Side-chain swaps in an antibody Fv against a Frankia regulatory protein

The target was a regulatory protein from Frankia, possibly one domain of it: MRVIPVNETLLTNVVAVSTATPDVDLDGKPKANRDGLPVHVVQVAVTYNGDASLLKVKVAGEPPKVSVGVPVALVGLTGTQWAMTDRHGISWSAREIRPLPAAPPPAAPPAGKN

The starting Fv, numbered sequentially along each chain, was: VH: QVQLQQSDAELVKPGASVKISCKASGYTFKNYIIHWVKQKPEQGLEWIGYILVYHGFTKYNEKFKGKATLTADKSSSTAYMQLNSLTSEDSAVYFCKMDPLGYWGQGTTLTVSS VL: DIVMTQSQKFMSTSLGNRVSVTCKASQNVWWNVAWFQQKPGQSPKTLIYSADDRQSGVPDRFTGSGSGTDFTLTINNVQSEDLAEYFCQQEYGNPFTFGGGTKLEIK

Folding the sequences together gives this model.
């Protein structure tokens, strides 16, 4: 199994600690997935069994509307282990990063972003 | 009602260190960020950094690395900023700000005088 | 660093008018702009987040607009209590930089 699904329901205290930024190559050019969709990265803090971790989570398509400090749901979270000569890690991807309410809802609906 | 109460004004000598506190109340919280902001008289605002209070993760403006250290006590809902090796350039009003709710503390005036 | 430019340092208006405060980012920040009001001798107050979302408790005469690099805070029906300095900030890239401020005077 090359891409490992994660049971994201076991993660707690899931909070965005960055906005969505383009995933870029070594030349600083934005990356796209195999379907030509743009890829963005959000840094997300999580807790599992009392241990806090900071994940860089990739998502394809429209950048999710998240801001620093916003609780989020990681929908369809997957991990892919990678290794190079002197480094290794896990590449995290989600089908969706969905912002969650953190406080009482706004008094009025937000205006469109178009 | 959420309130951010900052510690009292400080008058200190050059070379000293100071620790400014920011206590959140009126909110049951785990997942919030405290930003720290500097304002000198008749000057703009400078972002110093943030701390994610529950998880302990920090992010700094590179300009303030080594000058400022951000910590938190999640059990008391209190964030701290320590400023080291103080000079007259550190004389300013320092604010804390909570995200995602957008509340600001009342400010702490720091005066560094020989 | 992402530079946030408020080209008007001072603006003057009359009660009941509409005024627009502008802010330009040196690069695309999408919707990641907030607006703050600071009255003399007070701490800042958040008016707008995410470009056009009004913070709870802020009068609806304050509206935010824009995306990408060009952002506007519009104050309709200006009131005497709107005498303040207004700042934009981006939270897209580290460091989270502020604009230089726009002081609003009411004649």
């Amino acid at each position: 199994m090359r891409v490992i699904p994660v049971n994201e329901t076991l993660l707690t205290n899931v909070v965005a600690v960055s906005t969505a930024t383009p995933d870029v190559d070594l030349d600083g050019k934005p990356k796209a997935n195999r379907d030509g969709l743009p890829v963005h990265v959000v840094q997300v803090a999580v807790t599992y069994n009392g241990d806090a971790s900071l994940l860089k989570v990739k998502v394809a398509g429209e950048p999710p509307k998240v801001s620093v400090g916003v609780p989020v749901a990681l929908v369809g979270l997957t991990g892919t282990q990678w290794a190079m000569t002197d480094r290794h890690g896990i590449s995290w991807s989600a089908r969706e990063i969905r912002p969650l309410p953190a406080a009482p809802p706004p008094a009025a609906p937000p205006a469109g972003k178009n | 009602q959420v309130q951010l109460q900052q510690s009292d004004a400080e008058l200190v000598k050059p070379g000293a260190s100071v620790k400014i506190s920011c206590k959140a109340s009126g909110y049951t919280f785990k997942n919030y960020i405290i930003h720290w902001v500097k304002q000198k008289p008749e000057q703009g605002l400078e972002w110093i950094g943030y701390i994610l209070v529950y998880h302990g993760f920090t992010k700094y403006n590179e300009k303030f690395k080594g000058k400022a250290t951000l910590t938190a006590d999640k059990s008391s809902s209190t964030a701290y900023m320590q400023l080291n090796s103080l000079t007259s350039e550190d004389s300013a009003v320092y604010f804390c700000k909570m995200d995602p709710l957008g509340y600001w503390g009342q400010g702490t005036t720091l005066t560094v005088s020989s | 660093d992402i530079v946030m430019t408020q080209s008007q340092k001072f603006m003057s208006t009359s009660l009941g008018n509409r005024v627009s405060v502008t802010c330009k980012a040196s690069q695309n920040v999408w919707w990641n702009v907030a607006w703050f009001q600071q009255k003399p001798g007070q701490s800042p107050k958040t008016l707008i987040y995410s470009a056009d979302d009004r913070q709870s408790g802020v009068p609806d005469r304050f509206t935010g607009s824009g995306s990408g690099t060009d952002f506007t805070l519009t104050i309709n029906n200006v009131q005497s209590e709107d005498l303040a300095e207004y700042f934009c900030q981006q939270e897209y890239g580290n460091p989270f930089t502020f604009g230089g401020g726009t002081k609003l005077e009411i004649k």

All structures and binding effects described here were predicted by computation, and none was measured.

The first variant changed heavy-chain tyrosine 50 to isoleucine and phenylalanine 57 to asparagine, and the predicted effect was neutral. Tyr50 had hydrogen-bonded to the backbone of target Val17 and rested against Val68, whereas Ile50 held no lasting contact. Phe57 had covered target Ala45, Ala52, Ser53 and Leu54, of which Asn57 kept only Leu54. The Fv also docked differently, so the result said little about these side chains in the original pose. The starting design remained the reference, the best design so far and the basis for each new variant.

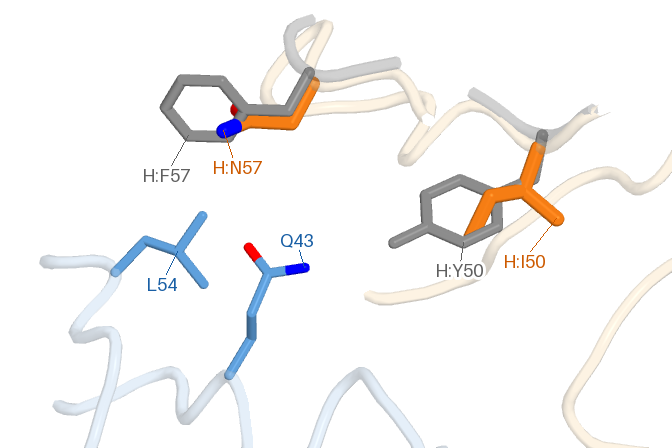
Heavy-chain phenylalanine 57 to asparagine and tyrosine 50 to isoleucine, with the old binder laid onto the new pose, old side chains gray, new ones orange, and target Gln43 and Leu54 blue. In every panel, a dashed line is a polar contact in that particular model; only those that persist from model to model count as bonds in the text.

Swapping heavy-chain histidine 55 to tyrosine gave a variant that underperformed in silico. Like histidine, the tyrosine bonded to the backbone of target Asn13 and lay against Asn13, Ala45 and Ala52. It also reached target Val46 and hydrogen-bonded to Thr47. Although further contacts formed elsewhere, heavy-chain Phe57 lost target Ala52 and heavy-chain Pro100 lost target Gly69, so the larger ring may have shifted how the loops sat.

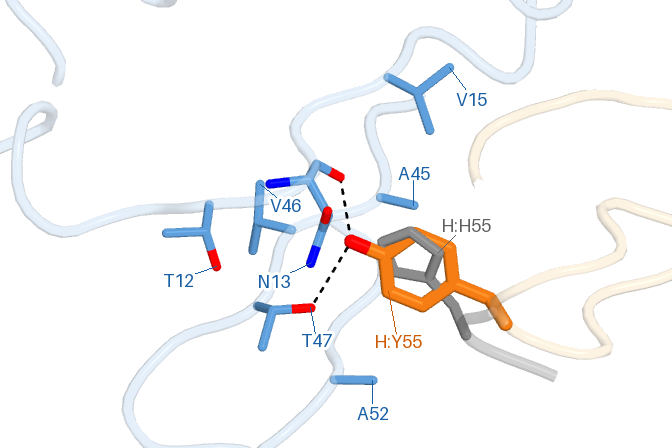
Heavy-chain histidine 55 to tyrosine, beside target Asn13, Ala45, Val46, Thr47 and Ala52.

Heavy-chain aspartate 99 to asparagine made no appreciable difference to predicted binding. The aspartate had only grazed target Val68, while the amide, similar in size but able to donate a hydrogen bond, bonded to that residue's backbone. The extra bond brought no evident benefit, and the swap was not kept.

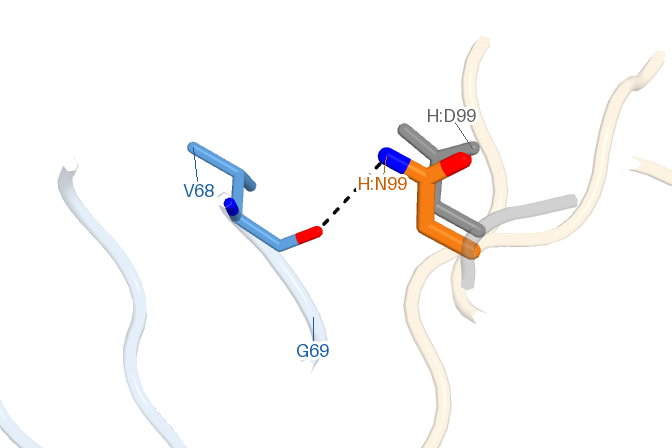
Heavy-chain aspartate 99 to asparagine, near target Val68 and Gly69.

For heavy-chain asparagine 31 to tyrosine together with light-chain tyrosine 92 to glutamate, the predicted effect was strongly negative. Asn31 had sat against target Asn13 and Val15, and Tyr92 against target Thr19 and Thr21. The variant could not be placed reliably on the target, leaving no new contacts to interpret and no way to divide the blame.

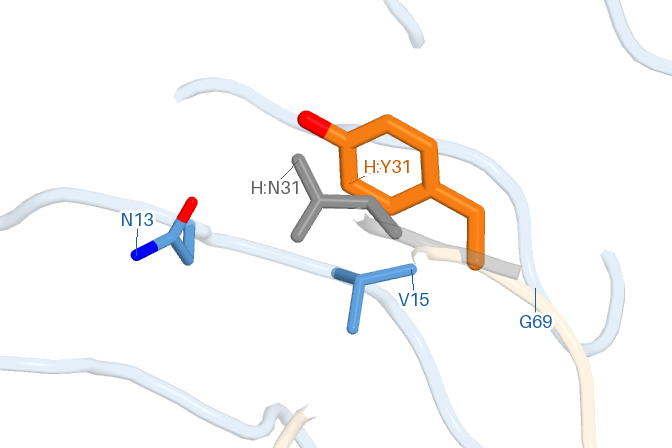
Heavy-chain asparagine 31 to tyrosine, with target Asn13, Val15 and Gly69.

A variant changing heavy-chain histidine 55 to phenylalanine probably underperformed in silico. The new ring touched target Asn13, Ala45, Val46 and Ala52 but, having no polar atom, gave up the hydrogen bond to the Asn13 backbone. Light-chain Ser50 gained a bond to target Ser67. Since tyrosine had kept the backbone bond and still fallen behind, ring size seemed a likelier shared cause than hydrogen bonding alone.

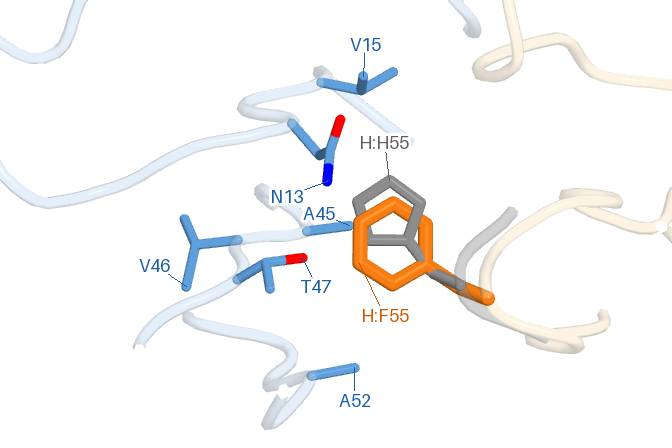
Heavy-chain histidine 55 to phenylalanine, among target Asn13, Ala45, Val46 and Ala52.

Heavy-chain tyrosine 54 to leucine, paired with heavy-chain phenylalanine 57 to leucine, underperformed by a wide margin in silico. In the reference, Tyr54 leaned on target Asn13 and Phe57 spread over the strand residues Ala45, Ala52, Ser53 and Leu54 of the target. With both rings gone from CDR-H2, no dependable pose emerged, and this variant alone could not show which swap mattered.

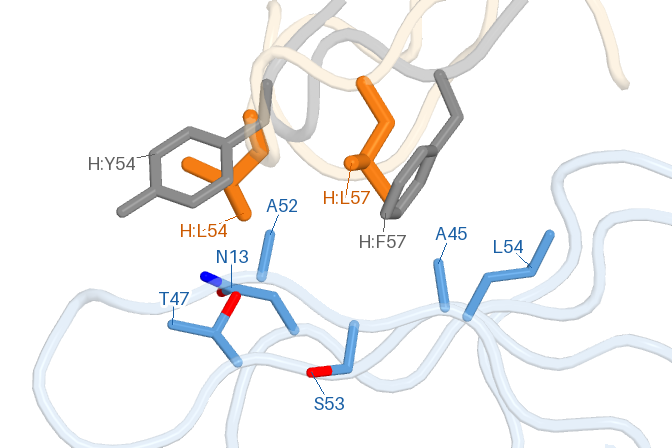
Heavy-chain phenylalanine 57 to leucine and tyrosine 54 to leucine, with target Asn13, Ala45, Ala52, Ser53 and Leu54.

The next variant combined heavy-chain aspartate 99 to phenylalanine with light-chain aspartate 52 to tyrosine, and its predicted effect was probably negative. Where Asp99 had hardly reached the target, Phe99 lay across target Val68, Gly69 and Val70, but the neighbouring heavy-chain Pro100 lost Gly69. Light-chain position 52 made no consistent contact with either side chain. The phenyl ring may have displaced its neighbour, though the two swaps were not separated.

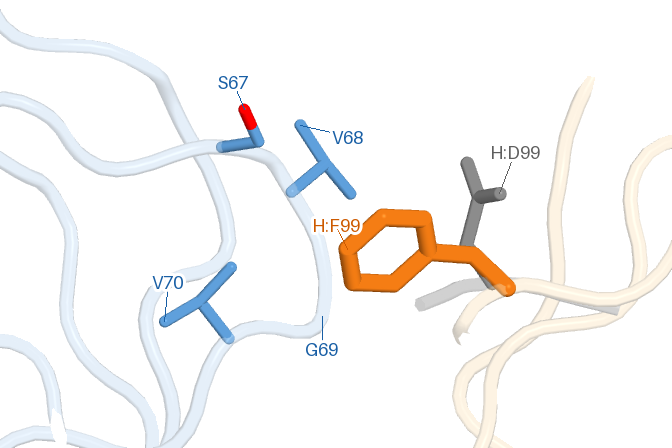
Heavy-chain aspartate 99 to phenylalanine, alongside target Ser67, Val68, Gly69 and Val70.

Light-chain asparagine 32 to glutamine had a negative predicted effect. Both side chains touched target Thr19, but only asparagine hydrogen-bonded to it. Glutamine carries the same amide one methylene farther out, which plausibly made it too long to fit well beside the threonine.

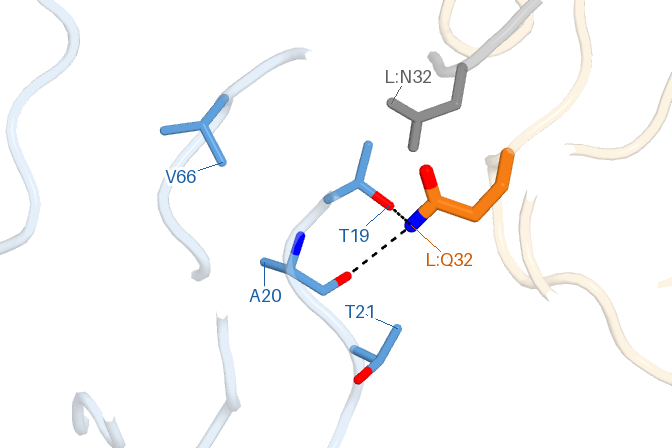
Light-chain asparagine 32 to glutamine, near target Thr19, Ala20, Thr21 and Val66.

With heavy-chain tyrosine 50 to isoleucine and tyrosine 54 to threonine, the Fv underperformed the reference in silico. Ile50 could not bond to the backbone of target Val17 and only brushed Val68, while Thr54 kept just a faint contact with target Asn13. Heavy-chain Lys59 picked up bonds to the target's Val17 backbone and Gln43, and heavy-chain Leu52 settled against Val17. These gains apparently did not make up for what the shorter side chains gave away.

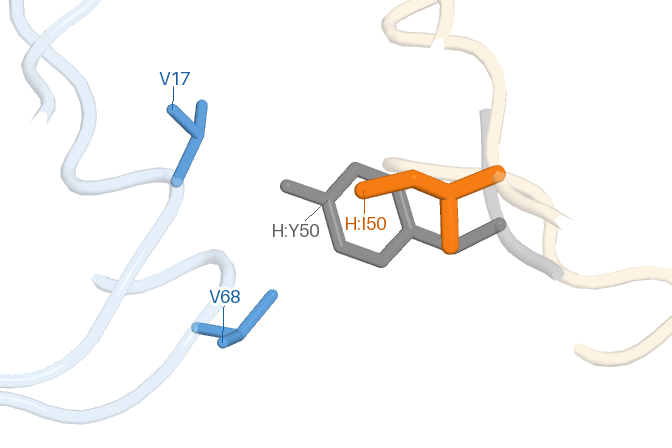
Heavy-chain tyrosine 50 to isoleucine, with target Val17 and Val68.

Heavy-chain tyrosine 54 to leucine, on its own, greatly outperformed the reference in silico. Leucine still rested on target Asn13, but the hydrogen bonds around it rearranged. Heavy-chain Asn31 took up a bond to the Asn13 backbone, while heavy-chain His55 left Asn13 and bonded to target Thr47. The smaller side chain may have let these neighbours find better positions. The result also pointed to Leu57 as the liability in the earlier double-leucine variant, at least alongside Leu54. The Leu54 variant became the reference.

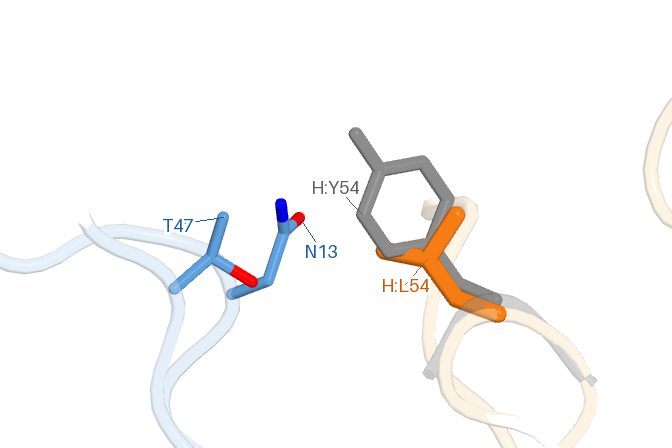
Heavy-chain tyrosine 54 to leucine, beside target Asn13 and Thr47.

A variant carrying heavy-chain histidine 55 to phenylalanine and light-chain tryptophan 31 to phenylalanine came out about level with the new reference in silico. Phe55 retained target Ala45, Val46 and Ala52 but lost the bond to Thr47. Phe31 covered target Pro63, Pro64 and Lys65, as tryptophan had. The light chain added contacts with target Lys65, Thr19 and Pro22, which might have offset a cost on the heavy chain. Neither swap was carried forward.

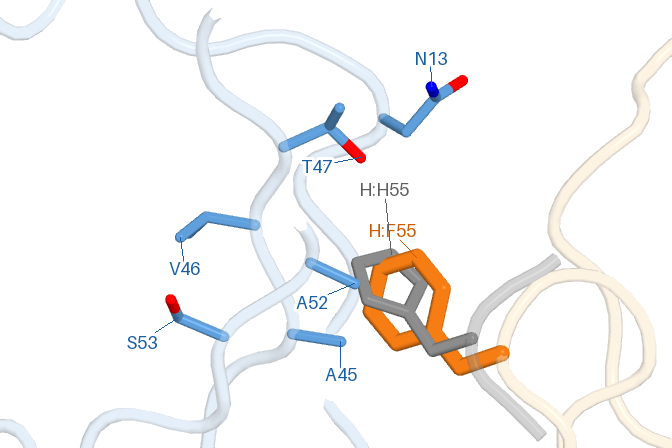
Heavy-chain histidine 55 to phenylalanine, with target Ala45, Val46, Thr47 and Ala52.

The predicted effect of heavy-chain aspartate 99 to isoleucine was strongly negative. Aspartate had only skimmed target Val68 and Gly69, whereas isoleucine pressed against Gly69, and light-chain Asn32 and Tyr92 both gained contact with target Thr19. The contacts did not explain the drop. Taken with the asparagine and phenylalanine variants, it suggested that this CDR-H3 position suited a small polar residue, perhaps for the shape of the loop.

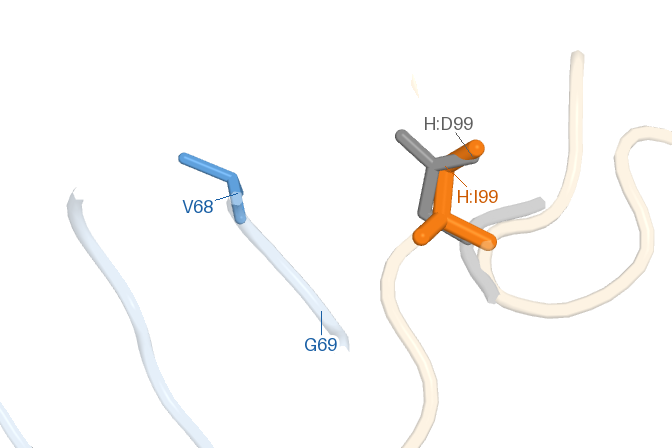
Heavy-chain aspartate 99 to isoleucine, near target Val68 and Gly69.

For light-chain tryptophan 30 to leucine together with tryptophan 31 to glutamine, the predicted effect was positive. Leu30 preserved the contact with target Pro63, while Gln31 gave up tryptophan's hold on target Pro63, Pro64 and Lys65 and merely grazed the lysine. Light-chain Ser50 now lay against that lysine, and light-chain Glu91 met target Val68 and bonded through its own backbone to target Thr19. Trimming two bulky rings may have let the adjacent loops seat more closely, though neither swap could be credited alone. Both joined heavy-chain Leu54 in the reference.

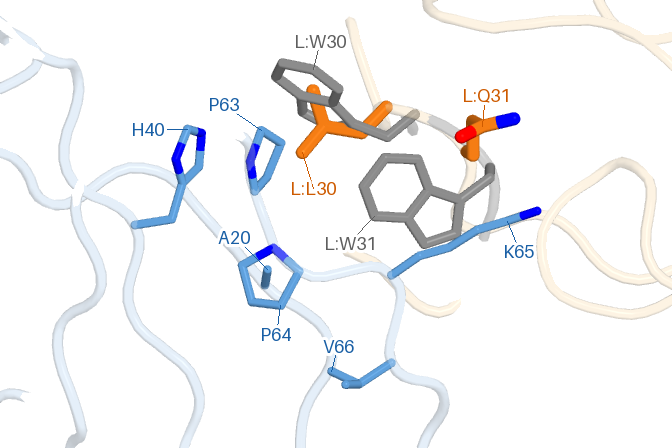
Light-chain tryptophan 31 to glutamine and tryptophan 30 to leucine, with target Pro63, Pro64 and Lys65.

Changing heavy-chain tyrosine 50 to glutamate and light-chain aspartate 52 to serine gave a variant that underperformed badly in silico. Glu50 lost the bond to the backbone of target Val17 and scarcely reached Val17 or Val68. Asp52 formed a salt bridge with target Lys65 in this reference, and serine offered no replacement. Heavy-chain Lys59 again bonded to target Val17 and Gln43, while heavy-chain Asn31 and His55 lost packing against target Asn13 and Ala45, respectively. A charge beside two valines, the missing salt bridge, or both could have been responsible.

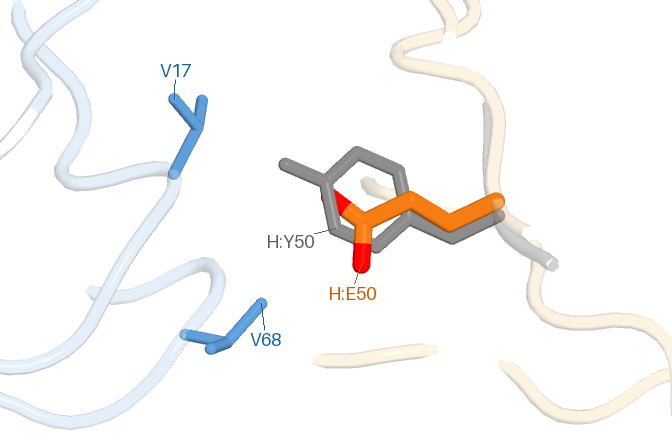
Heavy-chain tyrosine 50 to glutamate, beside target Val17 and Val68.

Heavy-chain tyrosine 27 to methionine with phenylalanine 29 to leucine left predicted binding essentially unchanged. Met27 dropped the tyrosine's hydrogen bond to the backbone of target Ala102, and Leu29 traded the ring's contact with Ala102 for a glancing one with target Ala103. Both alanines lie in the proline-rich end of the target sequence, which may have been too mobile to contribute much. The reference stood.

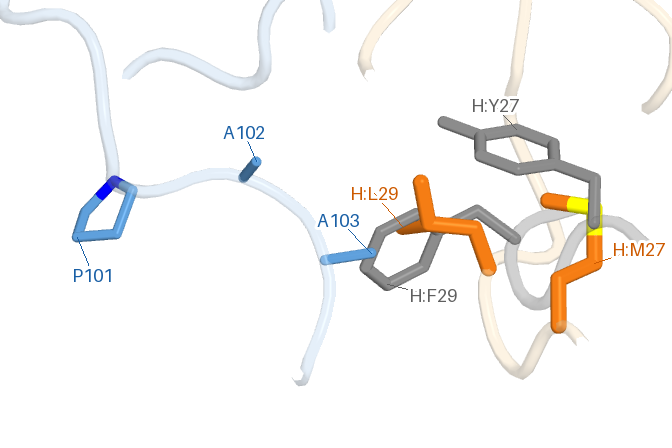
Heavy-chain phenylalanine 29 to leucine and tyrosine 27 to methionine, near target Pro101, Ala102 and Ala103.

Another variant joined heavy-chain phenylalanine 29 to aspartate with phenylalanine 57 to tyrosine, for a neutral predicted effect. Position 29 moved from target Ala102 to Ala103. Tyr57 kept target Leu54 and reached Val17 but left Ala45, Ala52 and Ser53. Elsewhere the heavy chain gained contacts with target Val15, Val17 and Pro106 and lost others with Ala45 and Ala102. These changes seemed to balance, and the swaps were not adopted.

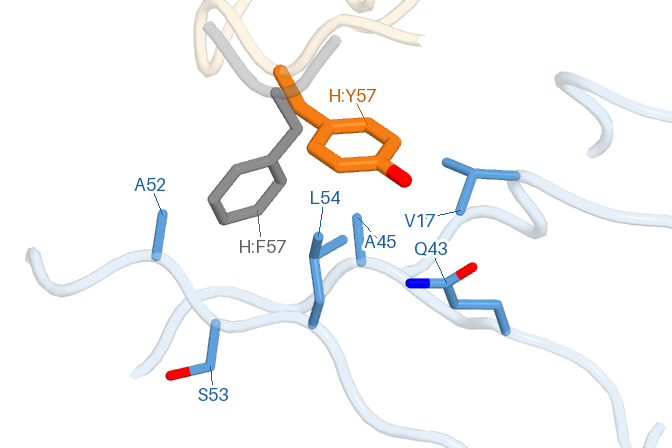
Heavy-chain phenylalanine 57 to tyrosine, among target Val17, Ala45, Ala52, Ser53 and Leu54.

Light-chain glutamate 91 to lysine underperformed severely in silico. Its backbone hydrogen bond to target Thr19 survived, but the contact with target Val68 disappeared. The reversed charge may also have been unwelcome in a light chain that faced target Lys65, although the contacts did not show repulsion directly.

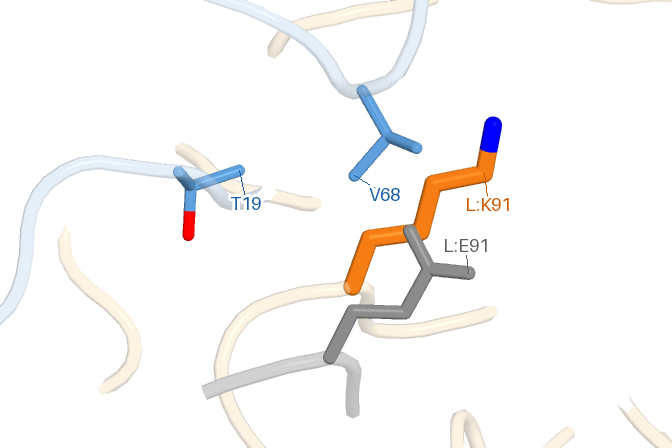
Light-chain glutamate 91 to lysine, with target Thr19 and Val68.

The best design overall carried heavy-chain Leu54 with light-chain Leu30 and Gln31. It far outperformed the starting Fv in silico, and its interface was modelled with confidence.

Its sequence was: VH: QVQLQQSDAELVKPGASVKISCKASGYTFKNYIIHWVKQKPEQGLEWIGYILVLHGFTKYNEKFKGKATLTADKSSSTAYMQLNSLTSEDSAVYFCKMDPLGYWGQGTTLTVSS VL: DIVMTQSQKFMSTSLGNRVSVTCKASQNVLQNVAWFQQKPGQSPKTLIYSADDRQSGVPDRFTGSGSGTDFTLTINNVQSEDLAEYFCQQEYGNPFTFGGGTKLEIK

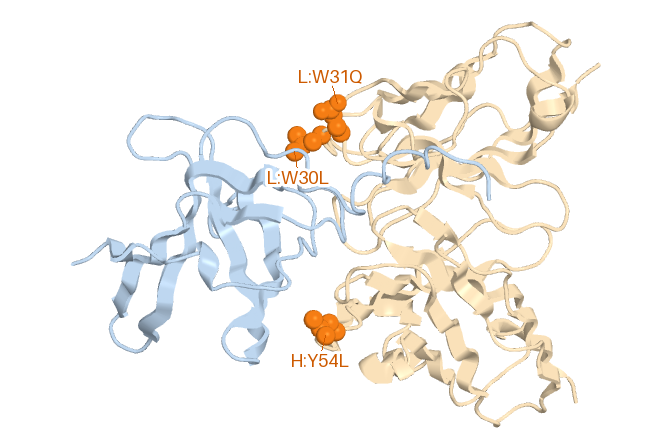
The whole final complex, with the target pale blue, the binder pale orange and side chains that differ from the start as orange spheres.

On the heavy chain, the predictions favored leucine over tyrosine at position 54, against target Asn13, with Asn31 bonding to that residue's backbone and the compact, polar His55 bonding to target Thr47. They supported keeping an aromatic ring at heavy-chain 57, over the target strands around Leu54, and heavy-chain Tyr50, spanning the target's Val17 backbone and Val68, although both were changed only in pairs. Heavy-chain Ile33 and Pro100 and light-chain Phe96 supplied nonpolar contact around target Val68 and Gly69 but were never varied.

On the light chain, the predictions favored Leu30 and Gln31 over two tryptophans near target Pro63, the short amide of Asn32 at target Thr19, and glutamate over lysine at 91. Light-chain Asp52 and Asp53 provided acidic partners for target Lys65. The swaps to avoid on predicted grounds were hydrophobic residues at heavy-chain 99, leucine at heavy-chain 57 and a positive charge at light-chain 91, while larger rings at heavy-chain 55 never brought a gain. Contacts with the target's proline-rich end appeared dispensable, and added contact alone was a poor guide to predicted improvement.